# Side-chain recognition between a nanobody and a phage connector protein

The target was the phage gp6-like head-tail connector protein from Carnobacteriaceae.

Target sequence: MNTNDLIAELLPKVKRHLRITWEYQDDEVKDMVEEGMAYFESIAGPCDFEQGLALTLLKDYCRYYWNGSVSFFEENYRHMLLNLQITNAKKRVER

Starting nanobody, numbered sequentially along the chain: QVQLQESGGGLVQAGGSLRLSCAASGNEKDLAVLGWYRQAPGKEREFVAAISRLGTTEYADSVKGRFTISRDNAKNTVYLQMNSLKPEDTAVYYCASLISLYWGQGTQVTVSS

Co-folded model of the target and the binder:
Amino acid sequence: MNTNDLIAELLPKVKRHLRITWEYQDDEVKDMVEEGMAYFESIAGPCDFEQGLALTLLKDYCRYYWNGSVSFFEENYRHMLLNLQITNAKKRVER
Amino acid sequence: QVQLQESGGGLVQAGGSLRLSCAASGNEKDLAVLGWYRQAPGKEREFVAAISRLGTTEYADSVKGRFTISRDNAKNTVYLQMNSLKPEDTAVYYCASLISLYWGQGTQVTVSS
């Protein structure tokens, strides 16, 4: 799935998580989702944002970002971030 | 580029202890999450423990309560204190950078009964 198709799939999930029911900010929400995906890939390597821990963290990251609190995200989520990093490392240790 | 150098492996009797060290160098992002994997003969390399730059730790279930991971961020050195060692802990222990998946050369740990 290319990045634009993935962001389009994620948009309604992130909007639901943030309780956004209007459409006029969809471009802003999409930009935030794209930034969030880049953030997680920079700290944890390739992620599967369609499901699981990476999707959960992306939605929560976007909620922090939308509410102006993103500077607290890493400390508050340090255990879940480490679990993501370990899980992604295990996937890359292929046999 | 990341470089990882393990030390501290050896032969020890069951119930004994060893402390592994890993000197790490590289860019700050790649050193953010460091850890240990191990590989016994004929088995897959398995996760042992990891530690973030913030000091958050995680352990494999098989070593919880017996092994302790720590780091000195000023020296970029990570340690694995292994207590109550068992023969099944026998393996080559690899220091790892988990974000970009770099490996050291490994250090042998042999636990005899």

All structures and effects described here came from computational prediction, not measurement, and real binding may differ.

## I99V

In the binder's CDR3, I99 rested against target I43 and made a backbone hydrogen bond to target R92. With I99V introduced, the predicted affinity held steady. Valine preserved both interactions, and binder V33 gained contact with target L82. The extra methyl group of isoleucine appeared dispensable, but removing it brought no clear benefit, so the starting design remained the parent sequence.

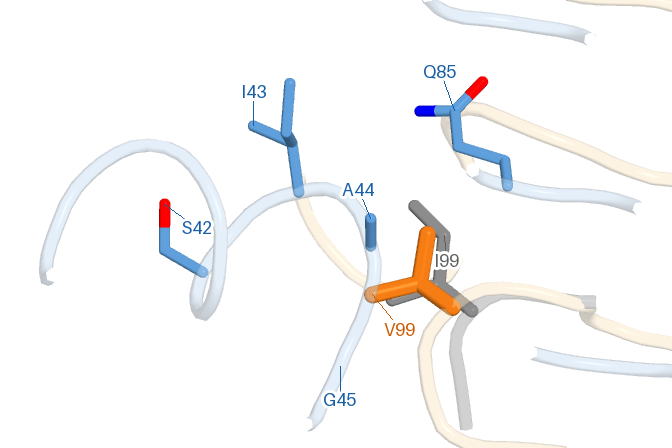
I99V near target I43, A44 and Q85, with the old side chain in gray, the new one in orange and target residues in blue. Dashes in these pictures mark polar contacts in a single prediction; the text goes by what most predictions agree on, which may be fewer bonds.

## T56Q and L101Y

Binder T56, in CDR2, lay against target R78, H79 and L82, while L101, in CDR3, touched target R92 and V93. Predicted affinity with T56Q and L101Y fell far below that of the parent sequence, and the variant was dropped. The model could not place it reliably on the target. Both replacements were larger and ended in polar groups, which might have suited these nonpolar contacts poorly, but either could have been responsible.

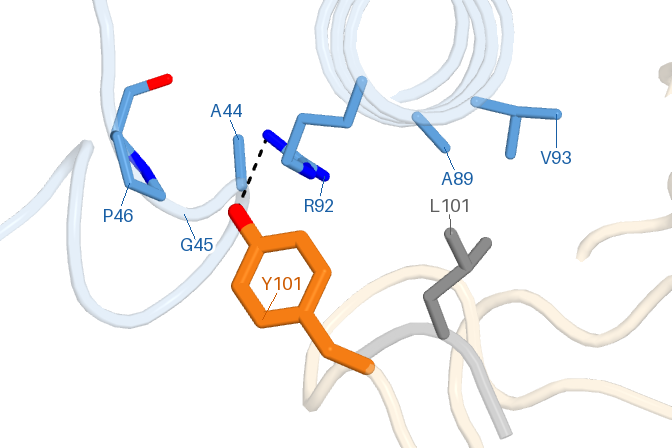
L101Y with target A89, R92 and V93.

## K29L and I99L

K29, in the binder's CDR1, only grazed target S42, and I99 met target I43 and R92. Together, K29L and I99L tended to worsen modelled binding and were not kept. L29 remained marginal. L99 retained the old interactions and also reached target Q85, while binder V33 exchanged Q85 for L82. Leucine branches farther from the backbone than isoleucine and may have disturbed the local fit, although the loss of the lysine's charge could also have mattered.

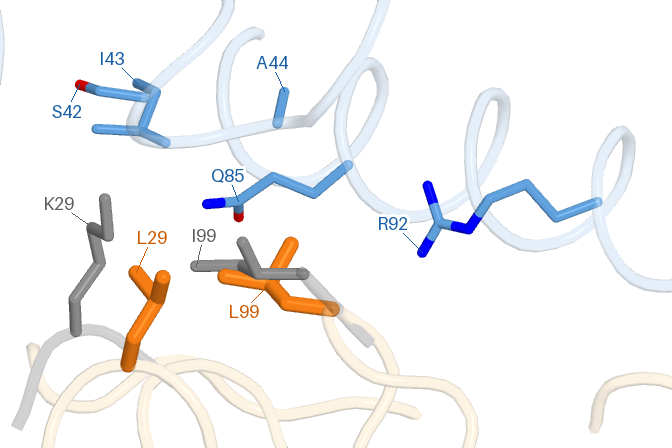
I99L and K29L with target S42, I43, Q85 and R92.

## T56V and I99V

This variant combined T56V, at the contact with target R78, H79 and L82, with I99V, beside target I43. On this prediction, the pair made binding stronger, and the variant became the parent sequence. V56 kept threonine's partners, V99 touched target A44 as well as I43, and binder V33 gained target L82.

Since I99V alone had been neutral, T56V was the likelier source of the gain, though the two may have cooperated. Valine has nearly the shape of threonine, with a methyl in place of the hydroxyl. It probably covered L82 and the hydrocarbon portion of R78 without the cost of taking a polar group away from water.

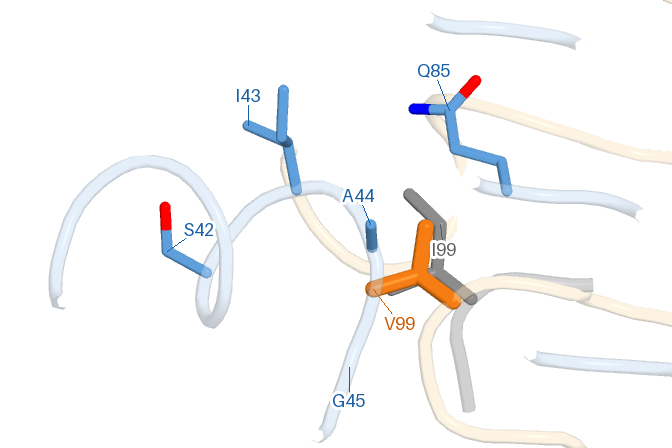
I99V with target I43, A44 and Q85.

## V56I and L98I

Binder V56 sat against target R78, H79 and L82, and L98, in CDR3, against target I86 and A89. The sequence containing V56I and L98I was predicted to bind more loosely and was set aside. I56 had the same partners as valine, but I98 no longer reached A89. Contact with target Q85 also passed from binder V33 to V99. Moving the branch at position 98 may have spoiled the fit along the helix, or the added bulk at 56 may have crowded it.

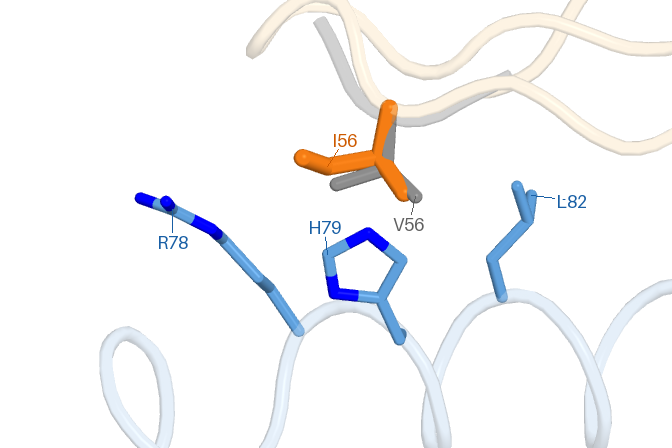
V56I with target R78, H79 and L82.

## K29S and L101G

In the parent sequence, K29 touched target S42, and L101 covered target R92 and V93. With K29S and L101G applied, expected binding was sharply reduced, and the parent sequence was retained. No dependable arrangement of the complex emerged. Glycine removed a hydrophobic side chain and would have loosened the CDR3 backbone, making it a plausible cause, but K29S was not tested separately.

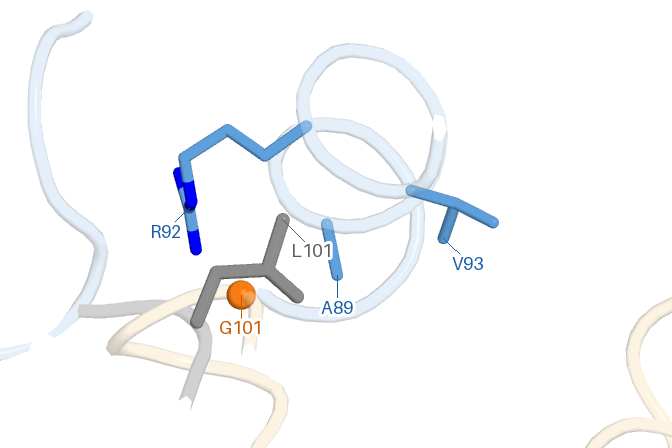
L101G with target A89, R92 and V93.

## A50W and L101W

The small CDR2 residue A50 lay against target I86, and binder L101 against target R92 and V93. With A50W and L101W introduced, predicted affinity fell steeply, and neither was carried forward. The binding geometry again became uncertain. An alanine already touching its partner may leave little room for an indole ring, and the leucine site may have been similarly confined. Every replacement of L101 had accompanied a large predicted loss, though always alongside a second mutation.

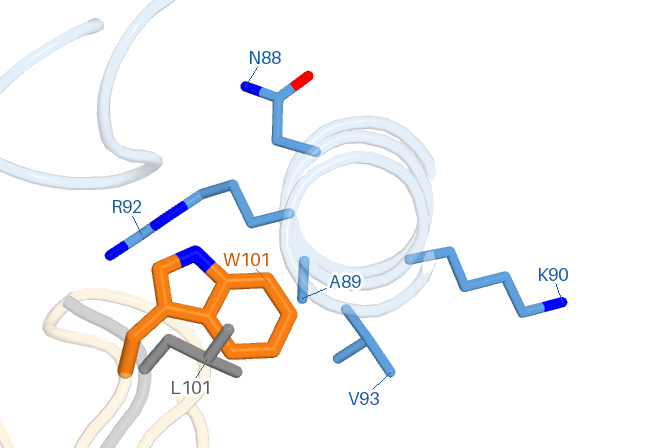
L101W, with the variant laid onto the earlier design's pose, near target A89, R92 and V93.

## T57W and E58K

In the binder's CDR2, T57 made only glancing contact with target L82, and E58 leaned on target I86. Computed affinity with T57W and E58K improved over the parent sequence, and both mutations were adopted. W57 stayed peripheral despite its size. K58 kept the I86 contact and formed a hydrogen bond to target N83.

Lysine can lay its methylene groups on a hydrophobic neighbor while its amino group donates a hydrogen bond beyond it. That offered the most direct explanation, although a contribution from the tryptophan could not be excluded.

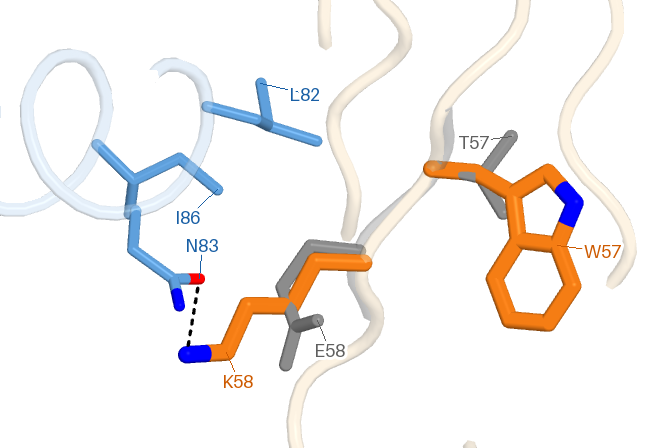
E58K and T57W with target L82, N83 and I86.

## L98P and V99I

Binder L98 contacted target I86 and A89, V99 contacted target I43 and A44, and in this parent sequence both made backbone hydrogen bonds to target R92. The combination of L98P and V99I greatly worsened modelled binding and was discarded. It yielded no trustworthy complex. Isoleucine had been tolerated at 99 earlier, so proline was the stronger suspect. Its ring restricts the backbone and could have bent CDR3 away from R92, besides giving up leucine's reach.

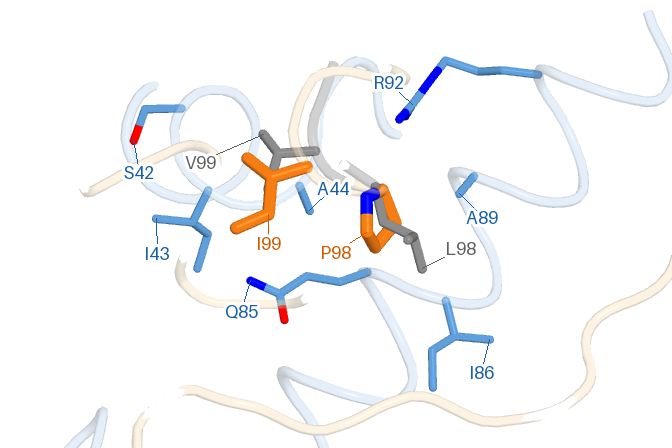
V99I and L98P with target I43, I86, A89 and R92.

## V56T and V99I

These mutations restored the starting residues where binder V56 met target R78, H79 and L82 and where V99 met target I43 and A44. According to the prediction, V56T and V99I made binding weaker, so both valines stayed. T56 formed a hydrogen bond to R78, but I99 lacked the A44 contact and binder V33 lost target L82. The added hydrogen bond apparently did not compensate. Such a bond can be worth little when both groups must give up bonds to water to form it.

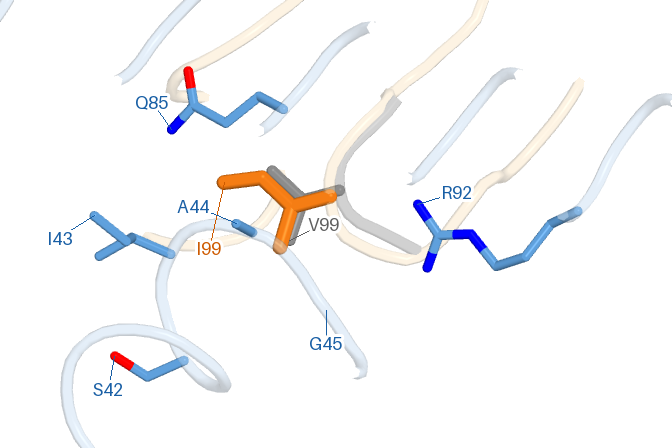
V99I with target I43, A44 and R92.

## A32Y

A32, in the binder's CDR1, had no persistent contact with the target. The sequence containing A32Y was predicted to bind far more tightly and became the parent sequence. The tyrosine lay against target I43 and E74 and hydrogen-bonded to E74. In CDR2, binder R53 gained a salt bridge to the same glutamate, and L54 came against target R78.

As the only mutation, A32Y accounted for the gain. Its ring probably filled space that alanine had left empty, while its hydroxyl suited the carboxylate. The accompanying contacts suggested that it also helped CDR2 settle onto the target.

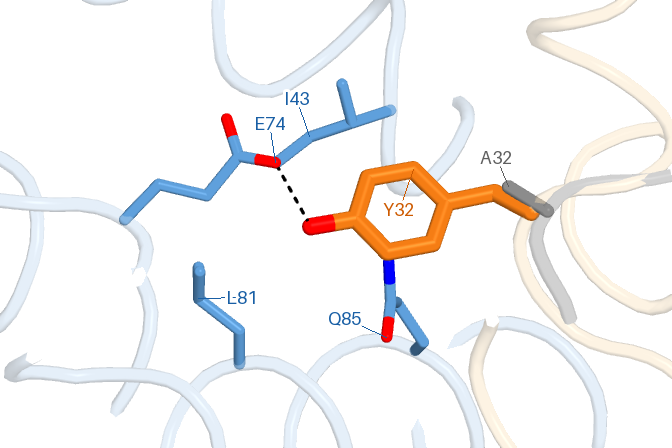
A32Y with target I43, E74, L81 and Q85.

## K29N and Y32N

Binder K29 skimmed target S42, whereas Y32 spanned target I43 and E74. With K29N and Y32N applied, expected binding was reduced, and the variant was not pursued. N29 made firmer contact with S42. N32 hydrogen-bonded to target Q85 but engaged neither of tyrosine's partners. Asparagine was probably too short and polar to substitute for the ring, although the effect of K29N was not separated.

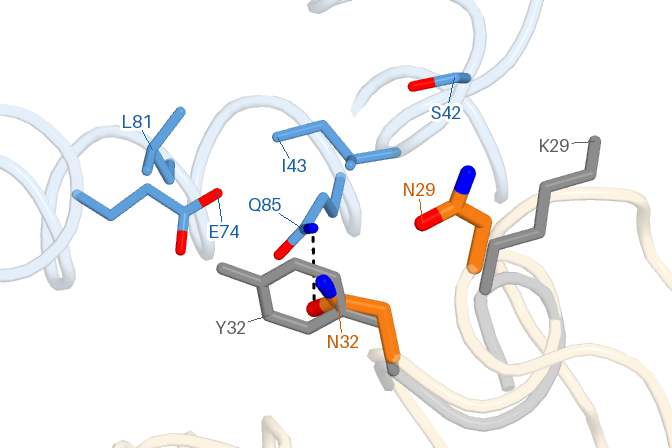
Y32N and K29N with target S42, I43, E74 and Q85.

## L54M

Binder L54 rested on target E74 and R78. With L54M introduced, predicted affinity was essentially unchanged, and leucine was kept. Methionine retained both partners and extended to target E75. These charged residues offered little nonpolar surface beyond their stems, which may explain why the wider reach brought no clear gain.

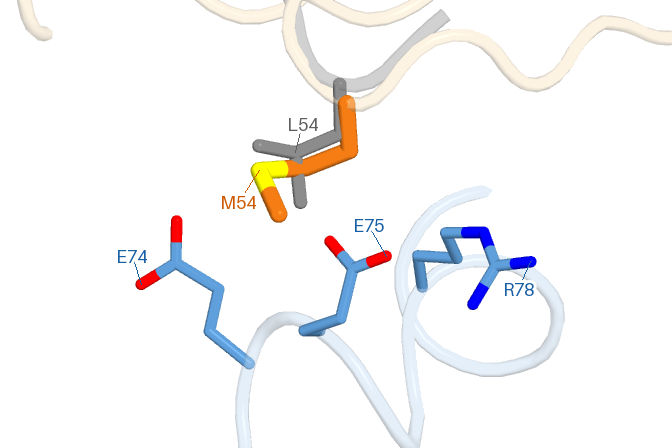
L54M with target E74, E75 and R78.

## Y32K and V99N

Binder Y32 and V99 both touched target I43, with Y32 also engaging E74 and V99 meeting A44 and R92. Computed affinity with Y32K and V99N was greatly diminished, and the parent sequence stood. The model found no convincing binding position. Lysine could in principle have paired with E74, but the mutations together replaced the hydrophobic cover of I43 with charged and polar groups, a likely reason for the loss.

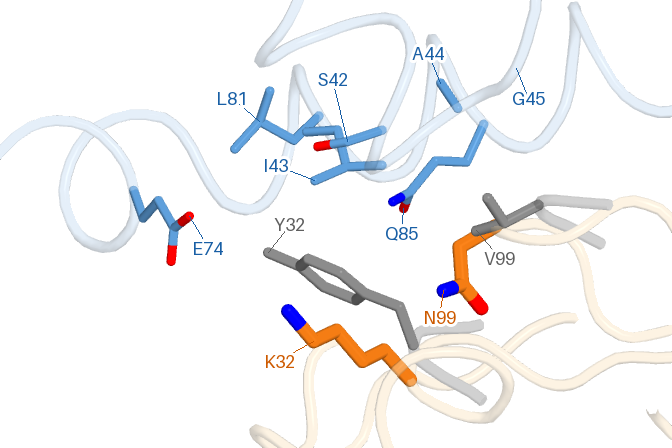
V99N and Y32K with target I43, A44 and E74.

## Y32F and S100P

Binder Y32 lay on target I43 and hydrogen-bonded to E74, while S100, in CDR3, just brushed target R92. Y32F with S100P worsened predicted binding severely, and both were rejected. F32 touched I43 and Q85 but left E74, and the salt bridge from binder R53 disappeared. P100 had no lasting contact. Binder V99 gained target Q85 but lost its backbone bond to R92, and framework Y37 lost target V93.

The missing hydroxyl plausibly explained the losses at E74, and a proline-distorted CDR3 those around R92. Their shares of the outcome remained unknown.

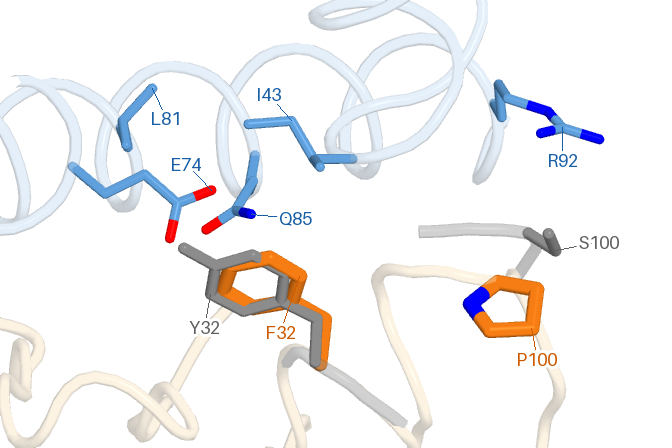
Y32F and S100P with target I43, E74, Q85 and R92.

## V56L

Binder V56 nestled against target R78, H79 and L82. On this prediction, V56L made binding much weaker, and valine was retained. Leucine kept R78 and H79 but lost L82. Farther away, binder Y32 no longer lay closely against target I43 and E74, and R53 lost its salt bridge. The longer, differently branched side chain may have shifted the binder enough to loosen these contacts. Hydrophobicity alone did not seem sufficient at this site.

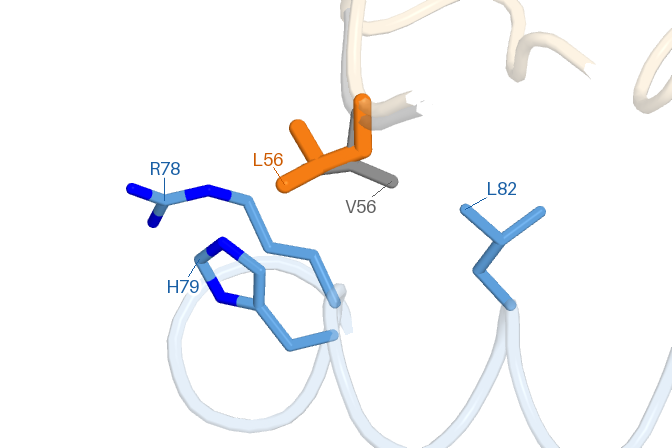
V56L with target R78, H79 and L82.

## The resulting design and the target's preferences

The best design carried A32Y, T56V, T57W, E58K and I99V. It had a confidently modelled interface and was predicted to bind far better than the starting nanobody.

Final sequence: QVQLQESGGGLVQAGGSLRLSCAASGNEKDLYVLGWYRQAPGKEREFVAAISRLGVWKYADSVKGRFTISRDNAKNTVYLQMNSLKPEDTAVYYCASLVSLYWGQGTQVTVSS

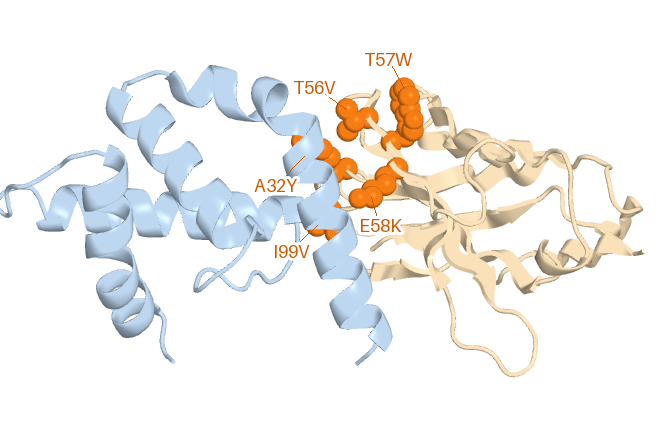
The final complex, with the target in pale blue, the binder in pale orange and side chains that differ from the start as orange spheres.

The predictions favored hydrophobic cover along one helical face of the target. Binder V33 met L82 and Q85, A50 met I86, and L98 met I86 and A89. Binder L101 covered R92 and V93, while the framework aromatics contributed F47 at I86 and K90, and Y37 and W103 at V93.

The clearest preferences were for tyrosine at binder position 32, joining target I43 to E74 alongside the R53 salt bridge, and for compact valine at 56. Lysine at 58, reaching target N83, was favored in combination with W57. Position 99 accepted valine or isoleucine, with its backbone bonded to target R92, and position 54 accepted leucine or methionine.

The predictions argued against leucine at 56. On the less certain evidence of paired mutations, they also disfavored other long side chains there, replacement of Y32 or L101, bulk at 50, a polar residue at 99, and proline at 98 or 100.